Our starting design was an antibody Fv modeled against FliG, a switch protein of the bacterial flagellar motor.

The target sequence was MFEDIVKLSNIALQRTLKEVDNDVLTMALKGTNEEISNKINANISKRLQELIKENMEYMGPVRVRDVEQAQQKIVNVIRKLEDEGEIEISRGGTDEEFVV

The starting Fv was VH: EVQLVESGGGLVQPGGSLRLSCAASGFKSNFDFIHWVRQAPGKGLEWVASIYLAIGSTYYADSVKGRFTISADTSKNTAYLQMNSLRAEDTAVYYCAREYIWYGPSEDAGIHYWGQGTLVTVSS VL: DIQMTQSPSSLSASVGDRVTITCRASQDIGNALAWYQQKPGKAPKLLIYSASILESGVPSRFSGSRSGTDFTLTISSLQPEDFATYYCQQLDEDRDTLTFGQGTKVEIK

Backbone model:
């Protein structure tokens, strides 16, 4: 589920976003909750955050179907990267970060 | 592979006009800026103008405001620089450059793709 | 407006030397600075973006660093292909304008 993106480590999320077009990310974030938006924004530049915000405002209302399709594309990227061993996903565990 | 090809340079008299084109390929999204950067013979790089392709917002160096106009036709993947009221100091190689905004927590700054340049000579 | 001061304007060096080039911003620009290499008759090539991040395909002998408003490009062991002119470039995120430093020509000694 797209909502589970908040459970990714910052490194895994950054790796995922590298494979996602910024147009897809912009559509996927339309109308999302604050937790998802905060997680994404913590992993992208301030400049990209502002461009996404501007693009969202310029788009206006969008179809829920289009948002869901964009979110599914991101979920598919996550699954592909996990299957390829490029990222690791913590399931059923804690989302603890480690300090070295 | 990203490629940029400038065209439209040439010799023009002071007060004249010239339109440069920048044809682009290989980009993945509309989060691109197109920049024009010029270099006078034997001199350094000077930013001229930018356009944000998604919205069409434009930005200009003070030295060209009111004389130059940047525009884009995203359906043709082409940007333009209309140069009017040309002066001798506008003589330069004009580079088209494309900045794609990638994700990451780092501050943005960097223009990843550059064309070969097109020479504009403003002389009597 | 943000002013950039790049120094030196030129330097002579030998293969194997450690070379440093500095850009100073007149106000805080965060990490919004890039470094470019340009050889005669060629377009600039991005070396470093976001002050310290190495562009893909650029040799690891190049590095960038920041201390406050002072930015440094370092070439740890100069190679023959590194004789070129180097430019810093800042982004004014508030105005969406760009400024290049004056350039530093690195010549063979």
């Amino acid at each position: 589920m797209f909502e589970d993106i908040v459970k990714l480590s910052n490194i895994a999320l950054q790796r995922t976003l590298k494979e996602v077009d910024n147009d897809v990310l912009t559509m996927a974030l339309k109308g999302t909750n604050e937790e998802i938006s905060n997680k994404i924004n913590a992993n992208i530049s301030k400049r990209l955050q502002e461009l996404i915000k501007e693009n969202m405002e310029y788009m206006g209302p969008v179809r829920v179907r289009d948002v869901e399709q964009a979110q599914q594309k991101i979920v598919n990227v996550i699954r592909k990267l996990e299957d390829e061993g490029e990222i690791e996903i913590s399931r059923g565990g804690t989302d603890e970060e480690f300090v070295v | 592979e990203v490629q940029l090809v400038e065209s439209g340079g040439g010799l023009v008299q002071p007060g004249g006009s010239l339109r440069l084109s920048c044809a682009a390929s290989g980009f993945k999204s509309n989060f691109d800026f197109i920049h024009w950067v010029r270099q006078a013979p034997g001199k350094g790089l000077e930013w001229v103008a930018s356009i944000y392709l998604a919205i069409g917002s434009t930005y200009y160096a003070d030295s060209v405001k009111g004389r130059f106009t940047i525009s884009a036709d995203t359906s043709k993947n082409t940007a333009y620089l209309q140069m009017n009221s040309l002066r001798a100091e506008d003589t330069a190689v004009y580079y088209c450059a494309r900045e794609y905004i990638w994700y990451g927590p780092s501050e943005d700054a960097g223009i990843h793709y550059w064309g070969q340049g097109t020479l504009v000579t403003v002389s009597s | 407006d943000i002013q950039m001061t790049q120094s030196p304007s030129s330097l002579s060096a030998s293969v194997g030397d450690r070379v440093t080039i500095t850009c100073r911003a007149s106000q805080d620009i965060g990490n919004a600075l890039a470094w470019y290499q340009q050889k005669p008759g060629k377009a600039p090539k991005l070396l470093i973006y976001s002050a310290s991040i190495l562009e893909s395909g650029v040799p690891s002998r190049f590095s960038g660093s920041r201390s406050g408003t002072d930015f440094t490009l370092t070439i740890s062991s100069l190679q023959p292909e590194d004789f070129a002119t180097y430019y810093c470039q800042q982004l004014d995120e508030d105005r969406d304008t760009l400024t290049f430093g004056q350039g530093t020509k690195v010549e063979i000694k």

Numbering runs sequentially along each chain, with H: marking the heavy chain, L: the light chain, and no prefix the target. All the structures and binding effects here were predicted by computer, and none is an experimental result.

The Fv sat mainly against the target helix running through Arg47, Leu51 and Asn55. H:Phe31 and H:Phe33 of CDR-H1 lay along it, with CDR-H2 toward Glu54 and Tyr58. CDR-H3 reached from Arg47 across to Asn22 and a second helix bearing Gln14, Leu17 and Lys18. The light chain met Arg47 through L:Leu91.

We begin with H:F31H. H:Phe31 had nestled among Asn22, Leu48, Leu51, Ile52 and Asn55. With this mutation in place, the binder was predicted to underperform the starting design, which remained the running best. No reliable pose emerged. Histidine is smaller and more polar, and probably suited this largely hydrophobic patch less well.

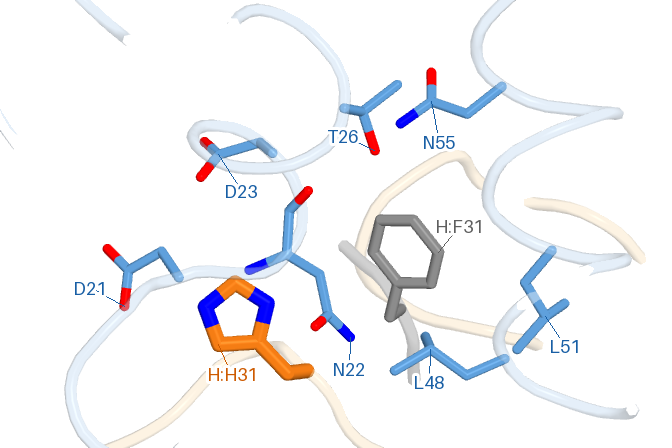
H:F31H near Asn22, Leu48, Leu51 and Asn55, with the old side chain gray, the new one orange and target residues blue. Here and below, any dashes link polar atoms that lie close in one sampled model; the text goes by what most predictions agree on, which may be fewer bonds.

In CDR-H2, H:Y52G removed a side chain that rested on Leu51 and hydrogen-bonded to Asn55. Set against the running best, this variant was a weaker predicted binder, and it was dropped. Its placement was uncertain, but glycine would presumably leave Leu51 less covered and the loop more flexible.

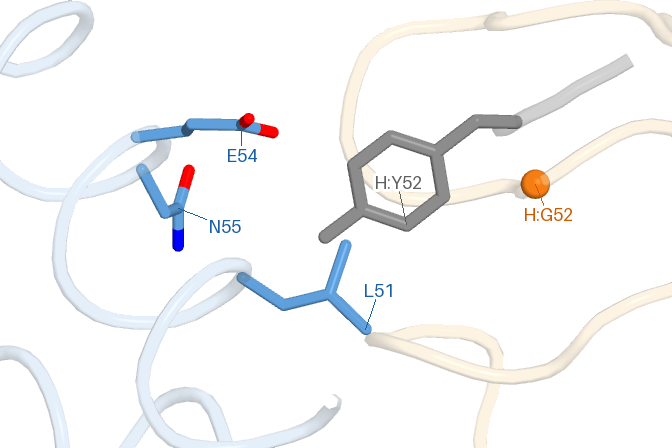
H:Y52G beside Leu51, Glu54 and Asn55.

H:Y52F took only the hydroxyl from that tyrosine, with its contacts to Leu51 and Asn55. In the model this appeared to enhance binding, and the variant became the running best. H:Phe52 stayed on Leu51, the hydrogen bond disappeared, and H:Ile55 now packed against Asn55. The ring, it seemed, was the useful part of the tyrosine.

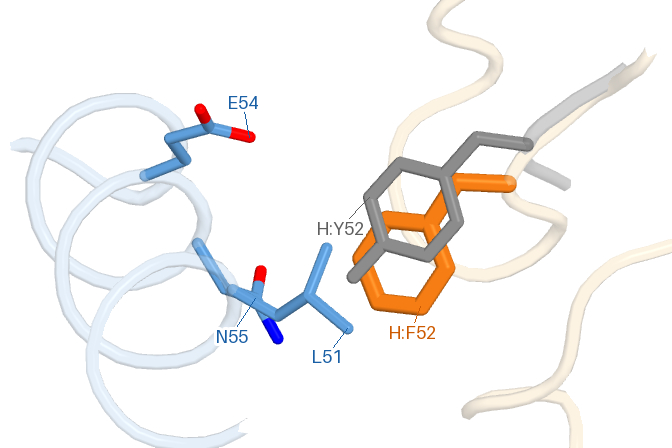
H:Y52F beside Leu51, Glu54 and Asn55.

Over in CDR-H3, H:Y103L replaced a tyrosine lying against Leu17 and Lys18. In this binder, the mutation did little to alter predicted binding and was not kept. Leucine touched Leu17, Asn22 and Leu48, so one set of hydrophobic contacts may simply have stood in for another.

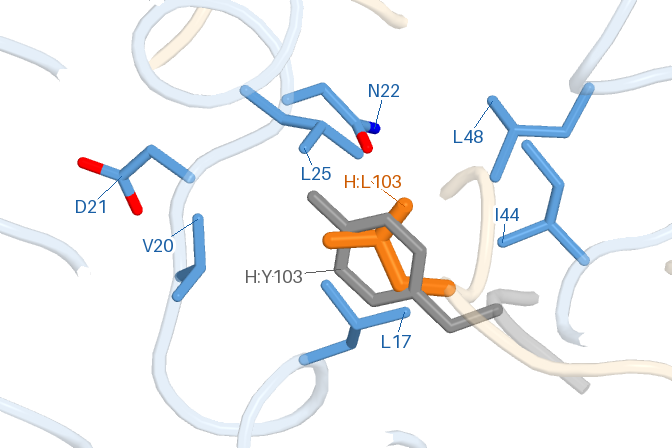
H:Y103L among Leu17, Asn22 and Leu48.

H:F52I exchanged the ring on Leu51 for a branched aliphatic side chain. With it in place, the binder was predicted to underperform the running best by a wide margin, so phenylalanine stayed. The model could not settle on a pose. Taken with the glycine result, this suggested that position 52 needed a flat aromatic shape, beyond mere hydrophobicity.

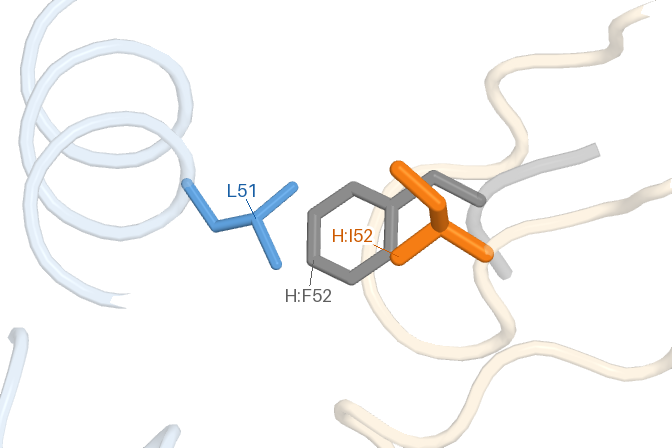
H:F52I beside Leu51.

On the light chain, L:L91F enlarged a residue that leaned on Arg47. This variant was a roughly equivalent predicted binder to the running best, and leucine was retained. Phenylalanine leaned on Arg47 too, its extra bulk apparently finding nothing more to do.

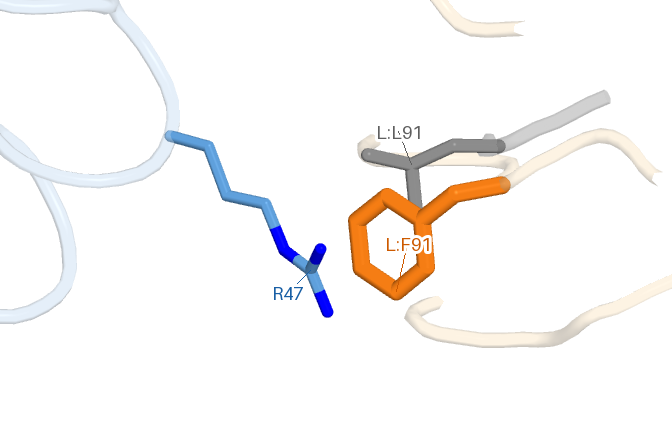
L:L91F beside Arg47.

Next came H:F33N, at a ring that bridged Arg47 and Leu51. It appeared to impair modeled binding severely and was discarded. There was no dependable pose to inspect, but a small polar amide would be unlikely to cover both the leucine and the long arginine side chain.

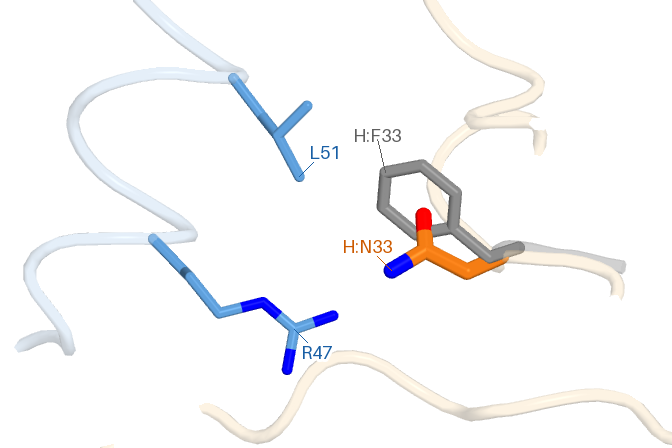
H:F33N beside Arg47 and Leu51.

H:I55T changed an isoleucine in contact with Glu54, Asn55 and Tyr58. Here the mutation boosted predicted binding, and it joined H:Y52F in the running best. Threonine kept those contacts and hydrogen-bonded to Glu54, as nearby H:Ser57 now did too. It probably suited this polar stretch of helix by keeping a branched shape while offering the carboxylate a hydroxyl.

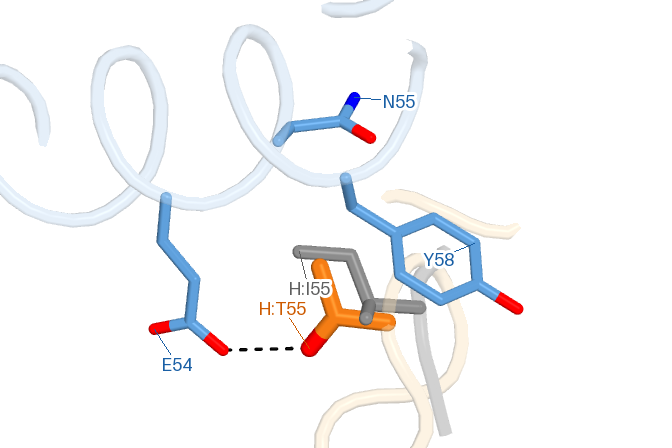
H:I55T beside Glu54, Asn55 and Tyr58.

H:K28T, in CDR-H1, replaced a lysine that formed a salt bridge with Asp21 in the running best. With threonine in place, the binder approximately matched the running best in predicted binding, and the mutation was left behind. H:Thr28 only grazed Asp21. The salt bridge was apparently worth little, as is common where water competes for both charges.

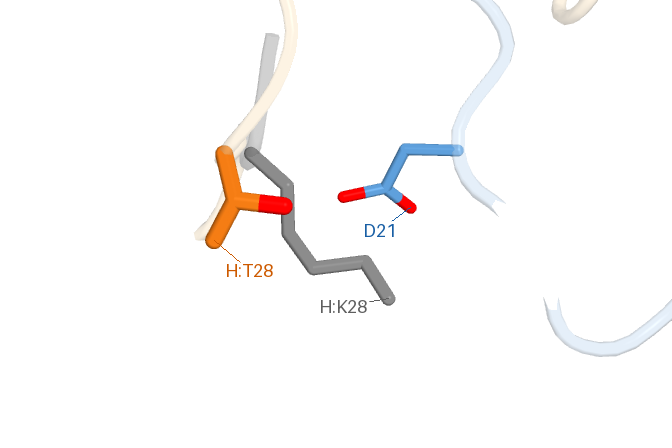
H:K28T beside Asp21.

H:E99D shortened the CDR-H3 glutamate that paired with Arg47. Set against the running best, this variant was a stronger predicted binder, and it took over. H:Asp99 itself made no lasting target contact. H:Ile101 also let go of Leu48 and Leu51, and H:Pro105 lost a contact with Asn43. In exchange, H:Ser29 and the H:Phe31 backbone hydrogen-bonded to Asn22, and H:Ser29 packed against Asp23. The shorter side chain may have let the Fv reseat with CDR-H1 closer to that target loop, though the contacts alone did not explain why the trade paid off.

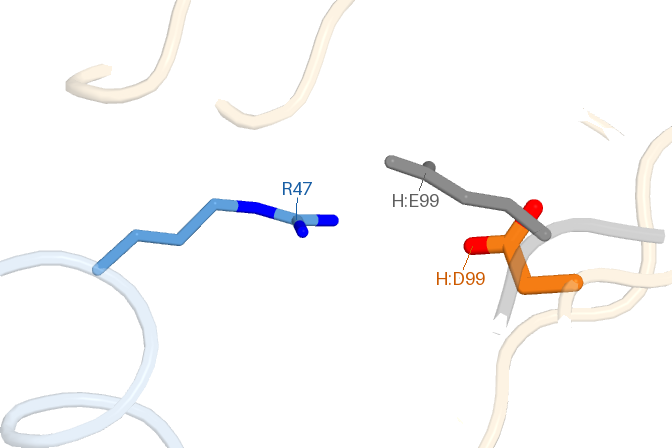
H:E99D beside Arg47.

H:G104I added a side chain to a glycine whose backbone hydrogen-bonded to that of Ser45. In the model it appeared to impair binding greatly, so glycine stayed. Isoleucine only brushed Ser45, and although H:Ile101 regained Leu51, the new CDR-H1 contacts with Asn22 and Asp23 were lost. The close backbone approach probably required glycine's small size or flexibility.

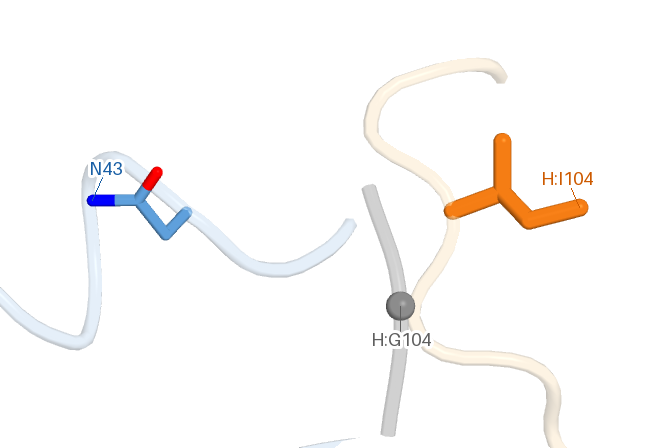
H:G104I near Asn43.

H:W102S replaced a tryptophan that made only glancing contact with Lys18 and Leu48. In this binder, the mutation sharply reduced predicted binding and was set aside. Serine just reached Leu48, and the same CDR-H1 contacts vanished. So little direct contact could hardly explain the drop; perhaps the large ring had supported the shape of CDR-H3.

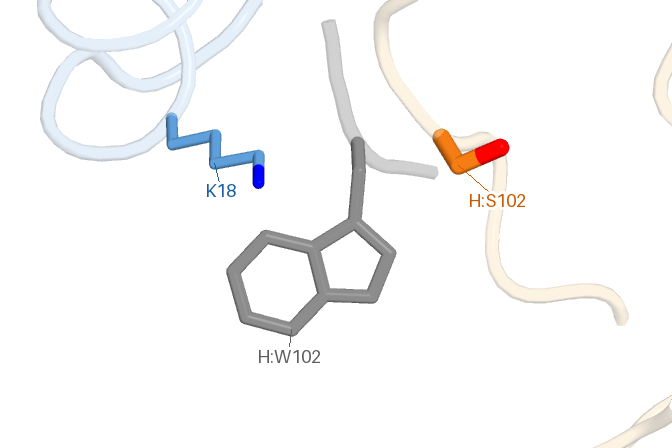
H:W102S near Lys18.

Back in CDR-H2, H:A54P altered an alanine sitting against Asn55. With proline in place, the binder was predicted to fall far short of the running best, which kept its alanine. Proline merely skimmed Asn55 and Tyr58, and CDR-H1 again lost those contacts at Asn22 and Asp23. Its constrained backbone may have bent the loop and shifted the whole Fv.

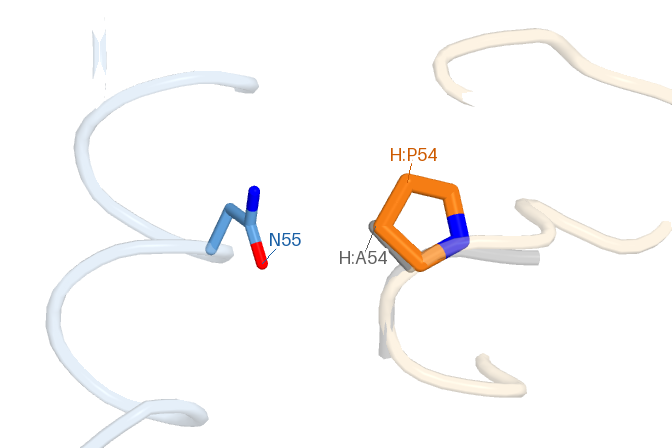
H:A54P beside Asn55.

H:Y103N revisited H:Tyr103, which by now packed against Leu17, Val20, Asn22, Leu25 and Leu48 and hydrogen-bonded to the backbones of Asn22 and Leu25. This variant was a weaker predicted binder than the running best and was not adopted. Asparagine found backbone hydrogen bonds to Leu17 and Val20, but the packing went, along with the recently gained CDR-H1 contacts. Since leucine had been tolerated in an earlier background, hydrophobic bulk was probably what this site needed.

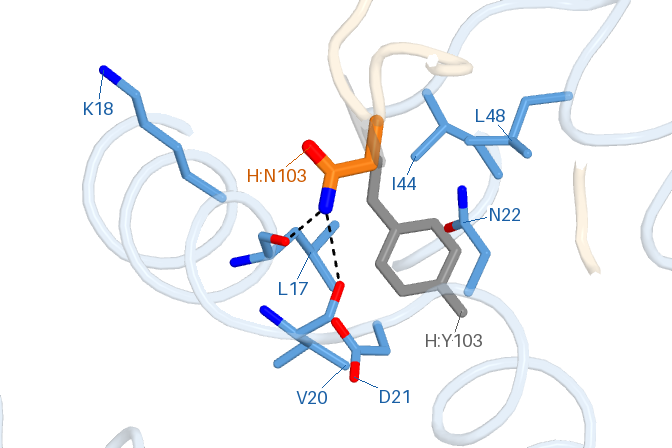
H:Y103N among Leu17, Val20, Asn22 and Leu48.

H:F33L put an aliphatic side chain in place of the ring spanning Arg47 and Leu51. It appeared to impair modeled binding markedly, and phenylalanine was retained. Leucine held Leu51 but missed Arg47. H:Asp99 formed a salt bridge with that arginine, H:Ile101 regained Leu48, and H:Tyr103 hydrogen-bonded to the Val20 backbone, while the added CDR-H1 contacts with Asn22 and Asp23 disappeared. Together with the asparagine result, this suggested that an aromatic face was needed here.

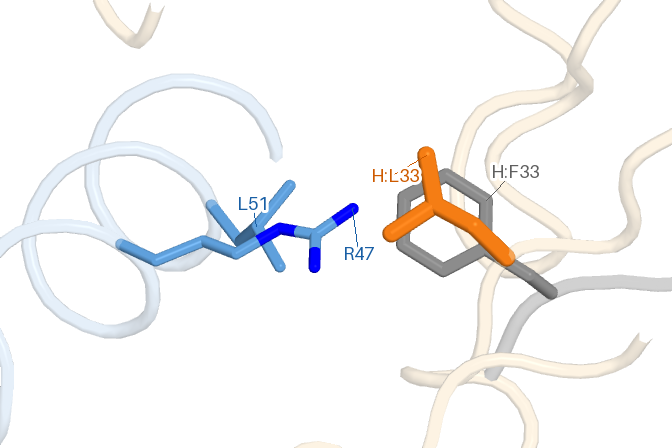
H:F33L beside Arg47 and Leu51.

The best design overall carried H:Y52F, H:I55T and H:E99D. It was predicted to bind far better than the starting design, with a confidently modeled interface.

Its sequence was VH: EVQLVESGGGLVQPGGSLRLSCAASGFKSNFDFIHWVRQAPGKGLEWVASIFLATGSTYYADSVKGRFTISADTSKNTAYLQMNSLRAEDTAVYYCARDYIWYGPSEDAGIHYWGQGTLVTVSS VL: DIQMTQSPSSLSASVGDRVTITCRASQDIGNALAWYQQKPGKAPKLLIYSASILESGVPSRFSGSRSGTDFTLTISSLQPEDFATYYCQQLDEDRDTLTFGQGTKVEIK

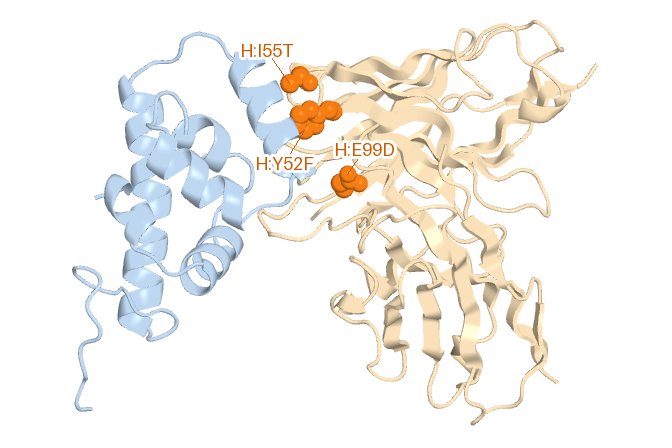
The whole final complex, with the target pale blue, the binder pale orange and side chains that differ from the start shown as orange spheres.

So what did this target want from a binder? The predictions favored aromatic rings around Leu51, supplied by H:Phe31, H:Phe33 and H:Phe52, and hydrophobic bulk at H:103, toward Leu17, Leu25 and Leu48. Around that core they favored small hydroxyl side chains: H:Thr55 and H:Ser57 facing Glu54, and H:Ser29 facing Asn22, which also bonded to H:Asp32 and the backbones of H:Phe31 and H:Ile101.

Individual salt bridges were a poor guide. The one from H:Lys28 seemed dispensable, and aspartate was preferred at H:99 despite giving one up. In the final model, Arg47 paired with L:Asp96 and was flanked by H:Phe33, L:Glu93 and L:Leu91, where phenylalanine had served about as well.

The predictions argued against polar replacements at H:31, H:33 and H:103, and against giving up the rings at H:33 and H:52, even for hydrophobic side chains. They also favored keeping H:Gly104 and H:Trp102 and avoiding proline at H:54, probably because loop shape determined how the rest of the interface met the target.